# Fitting a nanobody to a hydrophobic patch with a charged rim

This site on a bacterial ferritin-like domain-containing protein posed a mixed chemical problem. Hydrophobic side chains lay among glycine-rich loops with exposed backbone, bordered by acidic and basic residues, so a binder had to cover nonpolar surface while accommodating polar groups. Every structure and binding outcome described here was computed rather than measured.

Target sequence: MPENKIEEVDILNFALNLEYLEAEFYTYATTGKSITTFGVGARGGANGDNPANGGTTKGGAKVSFSKEESILHDIAAQIAADERAHVVLLRGALGSSAVAMPNIDLSALGFGFANQSDFLRAARILEDIGVTAYSGAAGMLRTPGIITAAAGLLGAEAEHAAAIRTHIARLKIETTAMDGVDLAPPPSGDARQVLSIKLSDGLIASRTAGEVLYLAFGGKAGAKQGGFFPTGLNGTIVSSTQAAAAEKVAA

Starting nanobody (VHH): QVQLQESGGGSVQAGGSLKLSCAASGRAFSLKIMGWFRQAPGQDREFVATITSDGGTNYADSVKGRFTISRDNAKNTGYLQMNSLKPEDTAVYYCAANLKYFGGFKDNFDYWGQGTQVTVSS

Co-folded model of the target and the binder:
């Protein structure tokens, strides 16, 4: 229904679906285990967490990090803990309105866990999706406490993206653009594009929720499932739109 | 455009081996991901294996330990070594490929071959 009003709770639940995905990705990559093993709740609308009431995650595995990249391993572990904390934060803020973790397929890209390069490529995709999702949602928030929390989440996601992209650039790992607004890091992008910050204005790019779901569902417009979310998201914001297109350039 | 051509299919007794090849032509020097899928009669197409340009592999549980995917980037050719074959491995095997690390989710590859029949007799 195009006339339905979007509430702050709907935006926070949309973000929660993405945080479940990121938390599961990094937790599997660093430990080989689900976030529920670390006491993170996955069931929705309830005080006690019960993994049987939430979705399941498939396709994750522990990544083997080289000894030469011990800093990358430490960063990945810190991000995993941060993403678990983001899930806890959003569930706490949403209380009884928190959605359950959806079914997640961490192998959706066809890579991500076999080696460091695949991990970095998958991590960059997820971080740039997450950063642009929070940036795109910011203008729809109105409650001061929620705005402050969302700003912190956006900042954390931007730090994660920067760390991952720095390793991609340093290790000369090839990537490809996701859509018309994606800013590929070097060596595939401009040599100055290490960070996910537009060279034109020094700001993070934005995606609408529909543009985010286009990517998350495997490059499918008008879909309610696919890719990382084989049975779709939980909550109100659940449909993809078209791929994000580059901004029109004013003459 | 990328064109993919499978070869190496055929009939084999259970416990036997086959090696499939997938020759890529056109703009194939830019292939980021190659994969193998299979489809048995009356069933949906099923993921078998993928390999990235860096050699990272991912396998379906049903083939782990028996099948090995590989690629020769210089020849733009992918391979699937299938050992310890079982009658349930009988299917048409399809090669698939992407020019991107994104936009080619394992359930949505950009380029497909015509398929090669593999038949495993009990």
């Amino acid at each position: 229904m195009p006339e339905n009003k979007i509430e702050e709770v709907d935006i926070l639940n949309f973000a929660l679906n993405l945080e479940y995905l990121e938390a599961e990705f990094y937790t599997y990559a660093t430990t080989g285990k689900s976030i529920t093993t670390f006491g993170v709740g996955a069931r929705g609308g309830a005080n006690g967490d019960n993994p049987a009431n939430g979705g399941t995650t498939k396709g994750g595995a522990k990544v083997s990090f080289s000894k030469e990249e011990s800093i990358l391993h430490d960063i990945a572990a810190q991000i995993a803990a941060d993403e678990r904390a983001h899930v806890v934060l959003l569930r706490g803020a949403l209380g009884s309105s928190a959605v359950a973790m959806p079914n997640i397929d961490l192998s959706a890209l066809g890579f991500g866990f076999a080696n460091q390069s695949d991990f970095l490529r998958a991590a960059r995709i997820l971080e740039d999706i997450g950063v642009t999702a929070y940036s795109g949602a910011a203008g729809m928030l109105r409650t001061p406490g929620i705005i402050t929390a969302a700003a912190g989440l956006l900042g954390a996601e931007a730090e994660h993206a920067a760390a991952i992209r720095t390793h991609i650039a340093r290790l000369k790992i090839e990537t490809t653009a996701m859509d018309g607004v994606d800013l590929a890091p070097p060596p595939s992008g401009d040599a100055r594009q290490v960070l996910s910050i537009k060279l034109s204005d020094g700001l993070i790019a934005s995606r609408t929720a529909g543009e985010v779901l286009y990517l998350a569902f495997g490059g499918k417009a008008g879909a309610k499932q696919g890719g990382f979310f084989p049975t779709g998201l939980n909550g109100t914001i659940v449909s993809s739109t078209q791929a994000a297109a580059a901004e029109k350039v004013a003459a | 455009q990328v064109q993919l051509q499978e070869s190496g299919g055929g009939s084999v007794q259970a416990g036997g081996s086959l090696k499939l090849s997938c020759a890529a032509s056109g703009r194939a020097f830019s292939l980021k991901i190659m994969g193998w899928f299979r489809q048995a009669p009356g069933q949906d197409r099923e993921f078998v294996a993928t390999i990235t340009s860096d050699g990272g592999t991912n396998y379906a549980d049903s083939v782990k330990g028996r099948f090995t995917i590989s690629r020769d980037n210089a020849k733009n050719t992918g391979y699937l070594q299938m050992n310890s074959l079982k009658p349930e491995d009988t299917a048409v095997y399809y090669c698939a490929a992407n020019l991107k690390y994104f936009g080619g989710f394992k359930d949505n590859f950009d380029y497909w071959g015509q398929g090669t029949q593999v038949t495993v007799s009990s």

Numbering runs sequentially along each chain, without an antibody scheme. Residues belong to the nanobody unless marked as the target's.

In the starting model, CDR3 laid Y101, F102 and F105 across the site, while K32 in CDR1 and D54 in CDR2 formed salt bridges with target E174 and R121, respectively. Each variant was made from, and compared with, the working design, meaning the best one so far.

## 1. G104D

G104D in CDR3 was predicted to be strongly deleterious. The glycine had only grazed target L109, and with aspartate the nanobody could not be placed reliably. Any side chain might have disturbed a loop shape that depended on glycine's flexibility. G104 was kept.

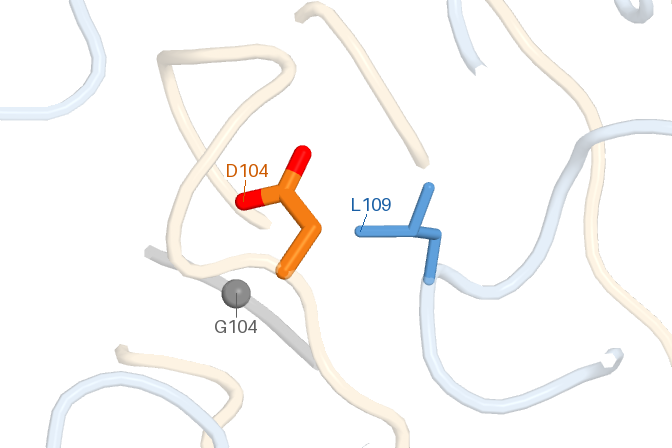
G104D beside target L109, with the old side chain in gray, the new one in orange and target residues in blue. Dashes in these pictures mark polar contacts in a single prediction; the text follows the consensus of the predictions, so the two can differ.

## 2. F105R

F105R in CDR3 was predicted to weaken binding greatly. The phenylalanine had rested against target A108, L109, G218, G227 and F228, whereas arginine gave no dependable complex. A flexible, charged side chain probably suited this largely nonpolar surface poorly, and the substitution was dropped.

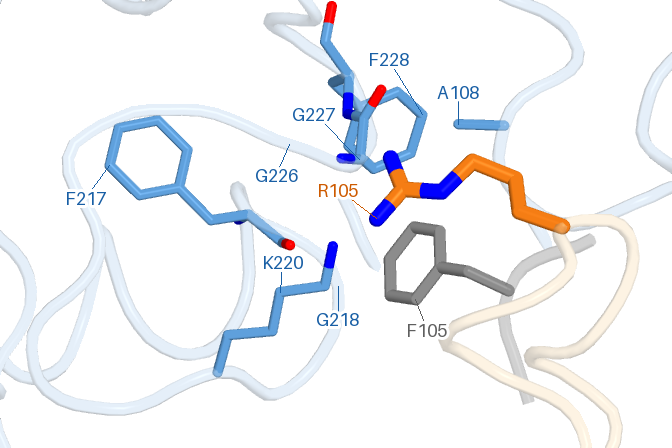
F105R laid onto the earlier design's pose, with target A108, G218, G227 and F228 among the residues drawn.

## 3. Y101D and N108H

Together, the CDR3 substitutions Y101D and N108H were predicted to be highly deleterious. Y101 had contacted target F111, R121, E174 and T175, hydrogen-bonding to target R121 and, through its backbone, to target T176. N108 had hydrogen-bonded to the backbone of target G218. The variant's binding mode was uncertain. Losing the ring and placing an acid near target E174 was a plausible cause, although N108H could have contributed. Neither was retained.

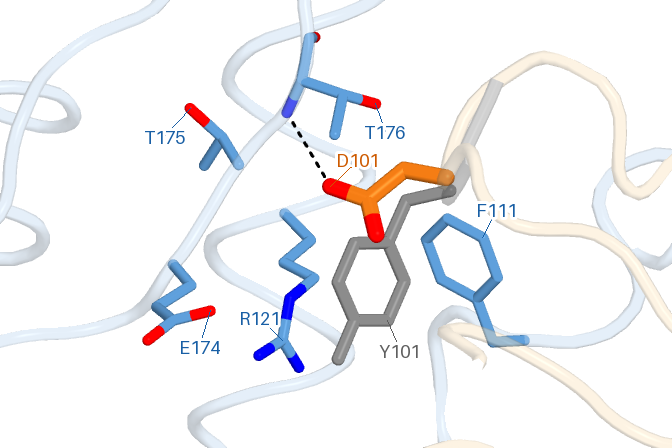
Y101D with target F111, R121, E174, T175 and T176.

## 4. Y101L

Y101L alone was predicted to weaken binding severely. No trustworthy arrangement emerged to replace the tyrosine's contacts. Leucine is hydrophobic but lacks both the flat ring and the hydroxyl, suggesting that hydrophobicity was not enough between target F111 and R121. Tyrosine stayed.

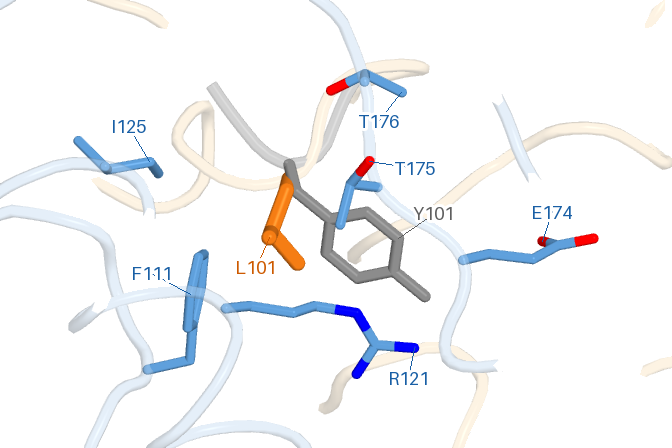
Y101L overlaid on the earlier design's pose, with target F111, R121, I125 and E174 to T176.

## 5. I33N and N58I

Pairing I33N in CDR1 with N58I in CDR2 was predicted to be strongly deleterious. I33 had leaned on target F111, while N58 had only brushed target S107 and G110. The new interface could not be modelled with confidence. A polar amide may have been a poor partner for target F111, but the two effects could not be separated. Both substitutions were discarded.

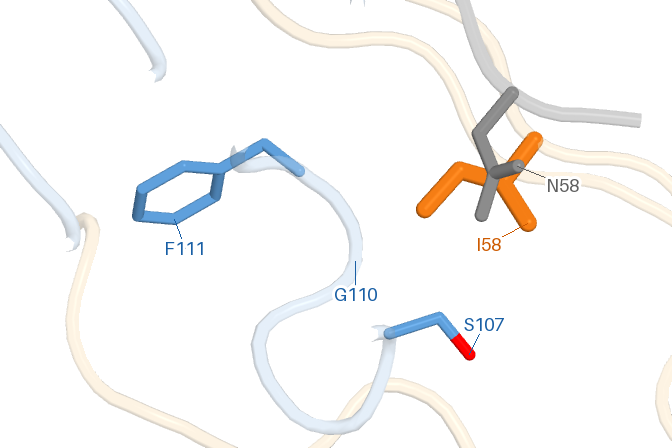
N58I with target S107, G110 and F111.

## 6. G56S and Y101G

G56S in CDR2, combined with Y101G in CDR3, was predicted to weaken binding sharply. G56 had lightly touched target A114, N115 and D118, and the variant had no well-defined placement. Removing the tyrosine side chain could have been enough, given the Y101L result, so serine's effect remained unknown. The working design was unchanged.

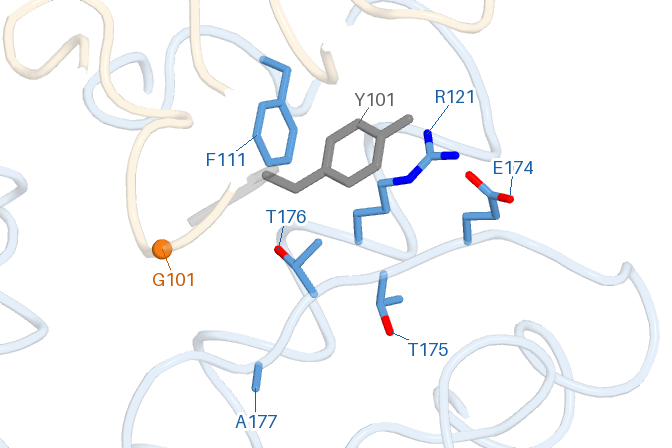
Y101G laid onto the earlier design's pose, with target F111, R121 and E174 to A177.

## 7. G56M

On its own, G56M was predicted to be highly deleterious. Glycine's faint contacts hardly explained so large a loss, and the methionine's contacts could not be established. There may have been little room near target A114, N115 and D118, or the CDR2 turn may have needed glycine. G56 remained.

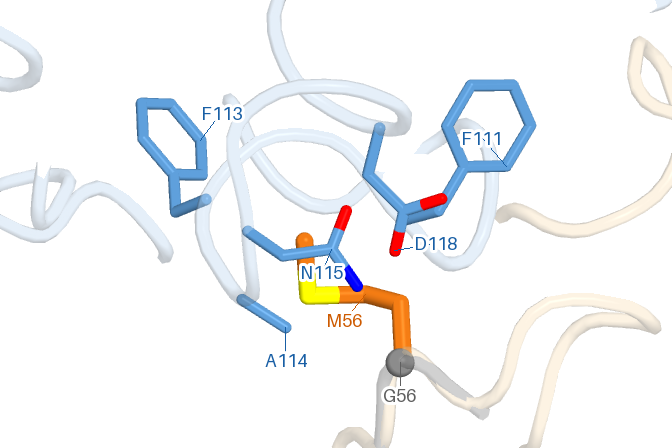
G56M overlaid on the earlier design's pose, with target F111, F113, A114, N115 and D118.

## 8. T57G and F105W

T57G in CDR2 and F105W in CDR3 were together predicted to strengthen binding. Position 57 skimmed target A114 both before and after. W105 kept the phenylalanine's partners, reached target L215 and hydrogen-bonded to the backbone of target G218. The larger ring and its NH donor offered a reasonable explanation, though neither substitution was tested alone. Both entered the working design.

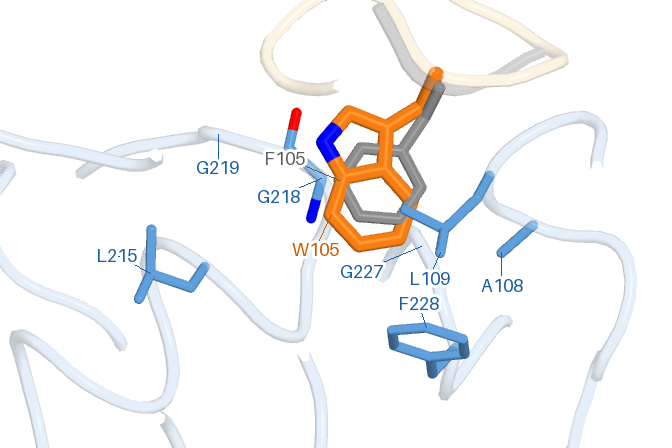
F105W with target A108, L109, L215, G218, G219, G227 and F228.

## 9. G104I

G104I in CDR3 was predicted to weaken binding greatly. Isoleucine made only the same marginal contact with target L109, while neighboring W105 lost contact with target G227. Since charged and hydrophobic replacements had both fared badly, glycine probably served to shape the loop and position the adjacent ring. It was retained.

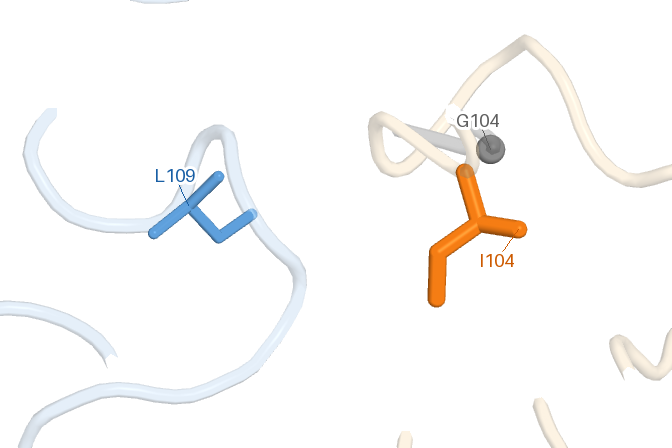
G104I beside target L109.

## 10. Y101H and D107N

The CDR3 pair Y101H and D107N was predicted to be strongly deleterious. Histidine still lay against target R121 and kept the backbone hydrogen bond to target T176. However, it lost the hydrogen bond to target R121 and the packing against target F111, E174 and T175. Position 107 also lost its slight contact with target K220. The smaller ring seemed the likelier cause, although the lost negative charge might have mattered. Neither substitution was carried forward.

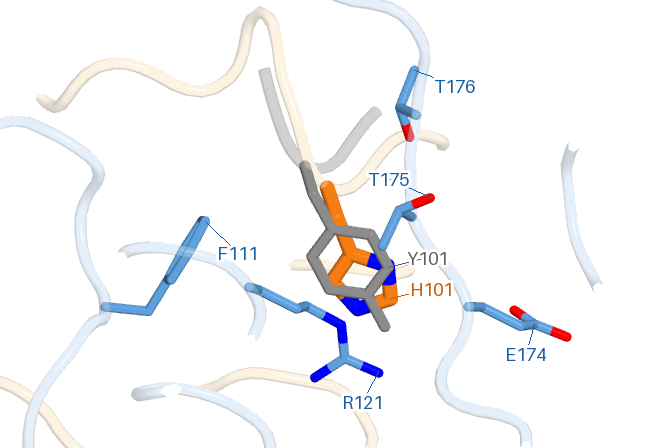
Y101H with target F111, R121, E174, T175 and T176.

## 11. T50L and K100Y

Introducing T50L in CDR2 with K100Y in CDR3 was predicted to weaken binding severely. T50 had sat against target G110 and hydrogen-bonded to its backbone, while K100 had rested on target T176. No convincing complex was obtained. Leucine's side chain cannot supply that hydrogen bond, and tyrosine may have crowded its surroundings, so either could have been responsible. The pair was rejected.

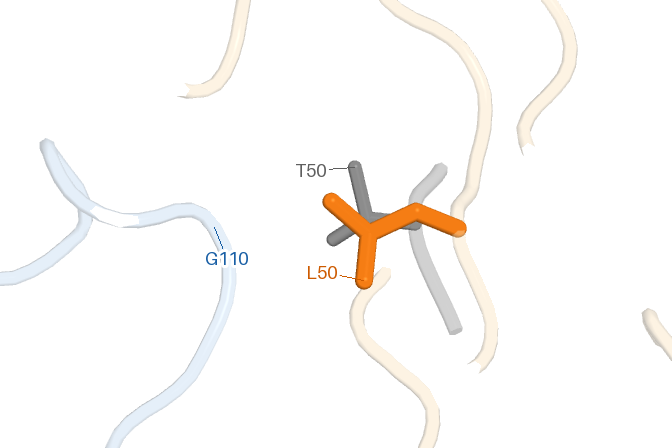
T50L beside target G110.

## 12. N58A

N58A in CDR2 was predicted to be beneficial. In the working design, asparagine had hydrogen-bonded to the backbone of target G110. Alanine instead nestled against that glycine, with a hydrogen bond joining the two backbones. The G57 backbone also gained a hydrogen bond to target D118, although T52 stopped packing against that residue. The shorter side chain apparently let the CDR2 backbone settle closer to the target. N58A was adopted.

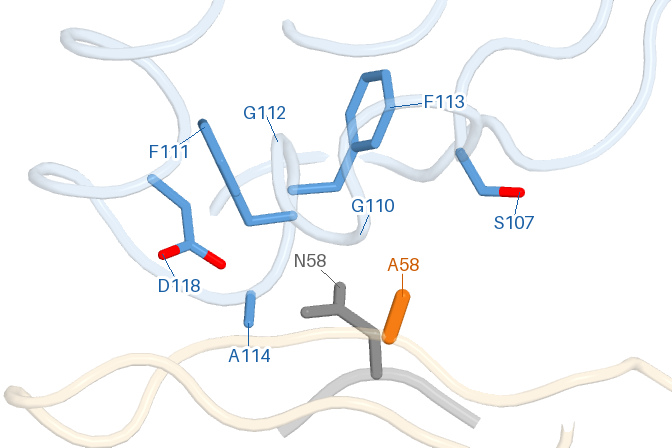
N58A with target S107, G110 to A114 and D118.

## 13. S53A and N98S

Combining S53A in CDR2 with N98S in CDR3 was predicted to strengthen binding. Neither position consistently touched the target before or after, so the contacts did not explain the gain. An indirect effect on loop shape was possible. Both joined the working design.

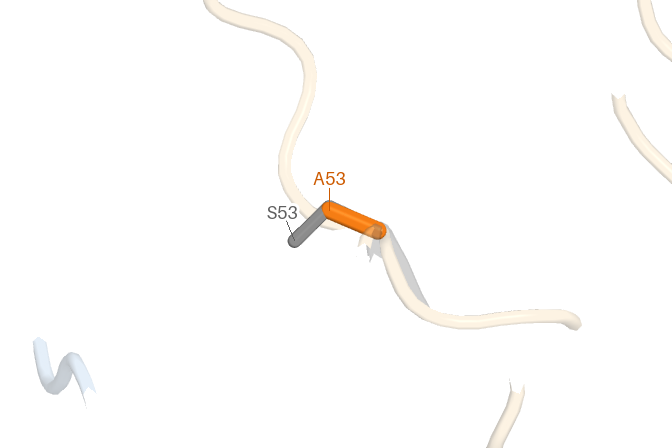
S53A, with no target residue close enough to be drawn.

## 14. T52S

T52S in CDR2 was predicted to be highly deleterious. Serine gained a hydrogen bond to target D118 but gave up threonine's packing against target F111. The bond from the G57 backbone to target D118 also disappeared, as did Y101's contact with target E174. Threonine's methyl group probably helped seat the loop on target F111, a role the new hydrogen bond seemingly could not replace. T52 stayed.

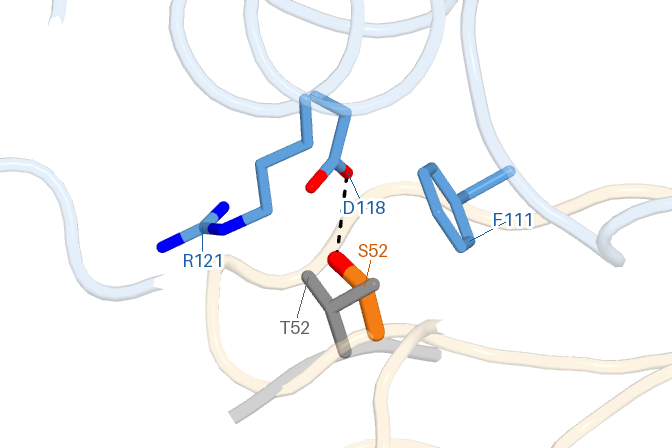
T52S with target F111, D118 and R121.

## 15. G55T and W105H

G55T in CDR2 plus W105H in CDR3 was predicted to weaken binding greatly. G55 had just reached target N115, whereas W105 had covered target A108, L109, G218, G227 and F228. The variant's position on the target was unresolved. Histidine may have been too small and polar for that surface, or threonine may have strained the CDR2 turn. Neither was kept.

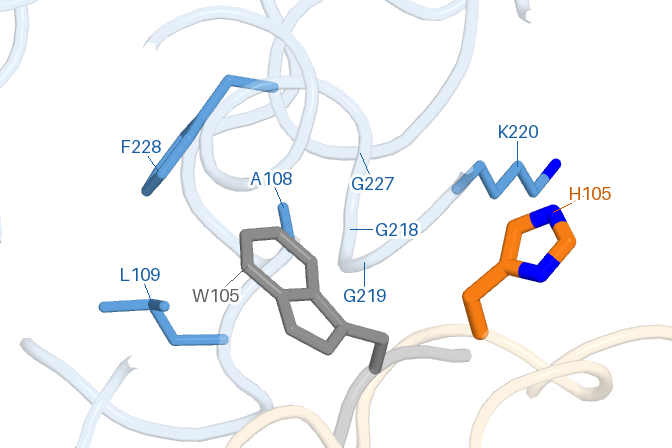
W105H with target A108, L109, G218 to K220, G227 and F228.

## The final design

Variant 13 was the best overall, carrying S53A, T57G, N58A, N98S and F105W. It was predicted to be a far better binder than the starting nanobody, and its interface was modelled with confidence.

Final sequence: QVQLQESGGGSVQAGGSLKLSCAASGRAFSLKIMGWFRQAPGQDREFVATITADGGGAYADSVKGRFTISRDNAKNTGYLQMNSLKPEDTAVYYCAASLKYFGGWKDNFDYWGQGTQVTVSS

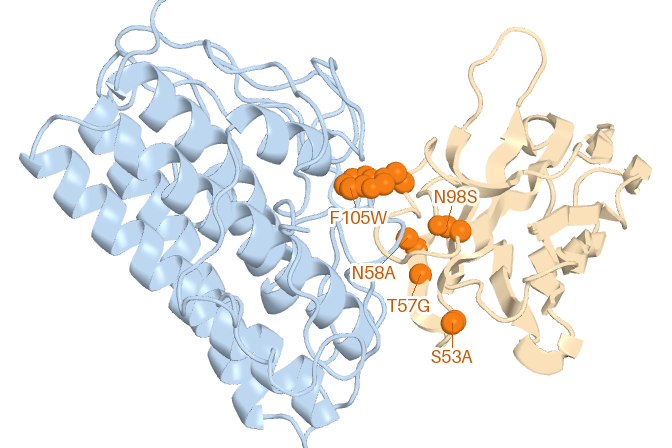
The whole final complex, with the target in pale blue, the nanobody in pale orange and side chains that differ from the start as orange spheres.

## What the predictions favored

The predictions favored an aromatic CDR3 core. Tyrosine at 101 combined packing against target F111 with a hydrogen bond to target R121. F102, which was never varied, covered target L109, I125, M178 and L215. Position 105 suited a large, uncharged aromatic ring beside target L109 and F228. Tryptophan's added contact with target L215 and hydrogen bond to target G218 did not persist in the final model, so its broad packing was the steadier feature.

In CDR2, the preference was for compact residues: threonine at 52 against target F111, glycine at 56, and alanine at 58 against target G110, which T50 also engaged. I33 in CDR1 added nonpolar contact with target F111. Around the rim, K32, D54, K106 and D107 formed salt bridges with target E174, R121, D105 and K220, respectively, though their individual worth was not established.

The models argued most clearly against side chains at 56 or 104, a positive charge at 105, an aliphatic replacement for Y101, and removal of the T52 methyl group. Overall, they favored large rings on the nonpolar patches and small residues where the loops turned or approached the target's backbone.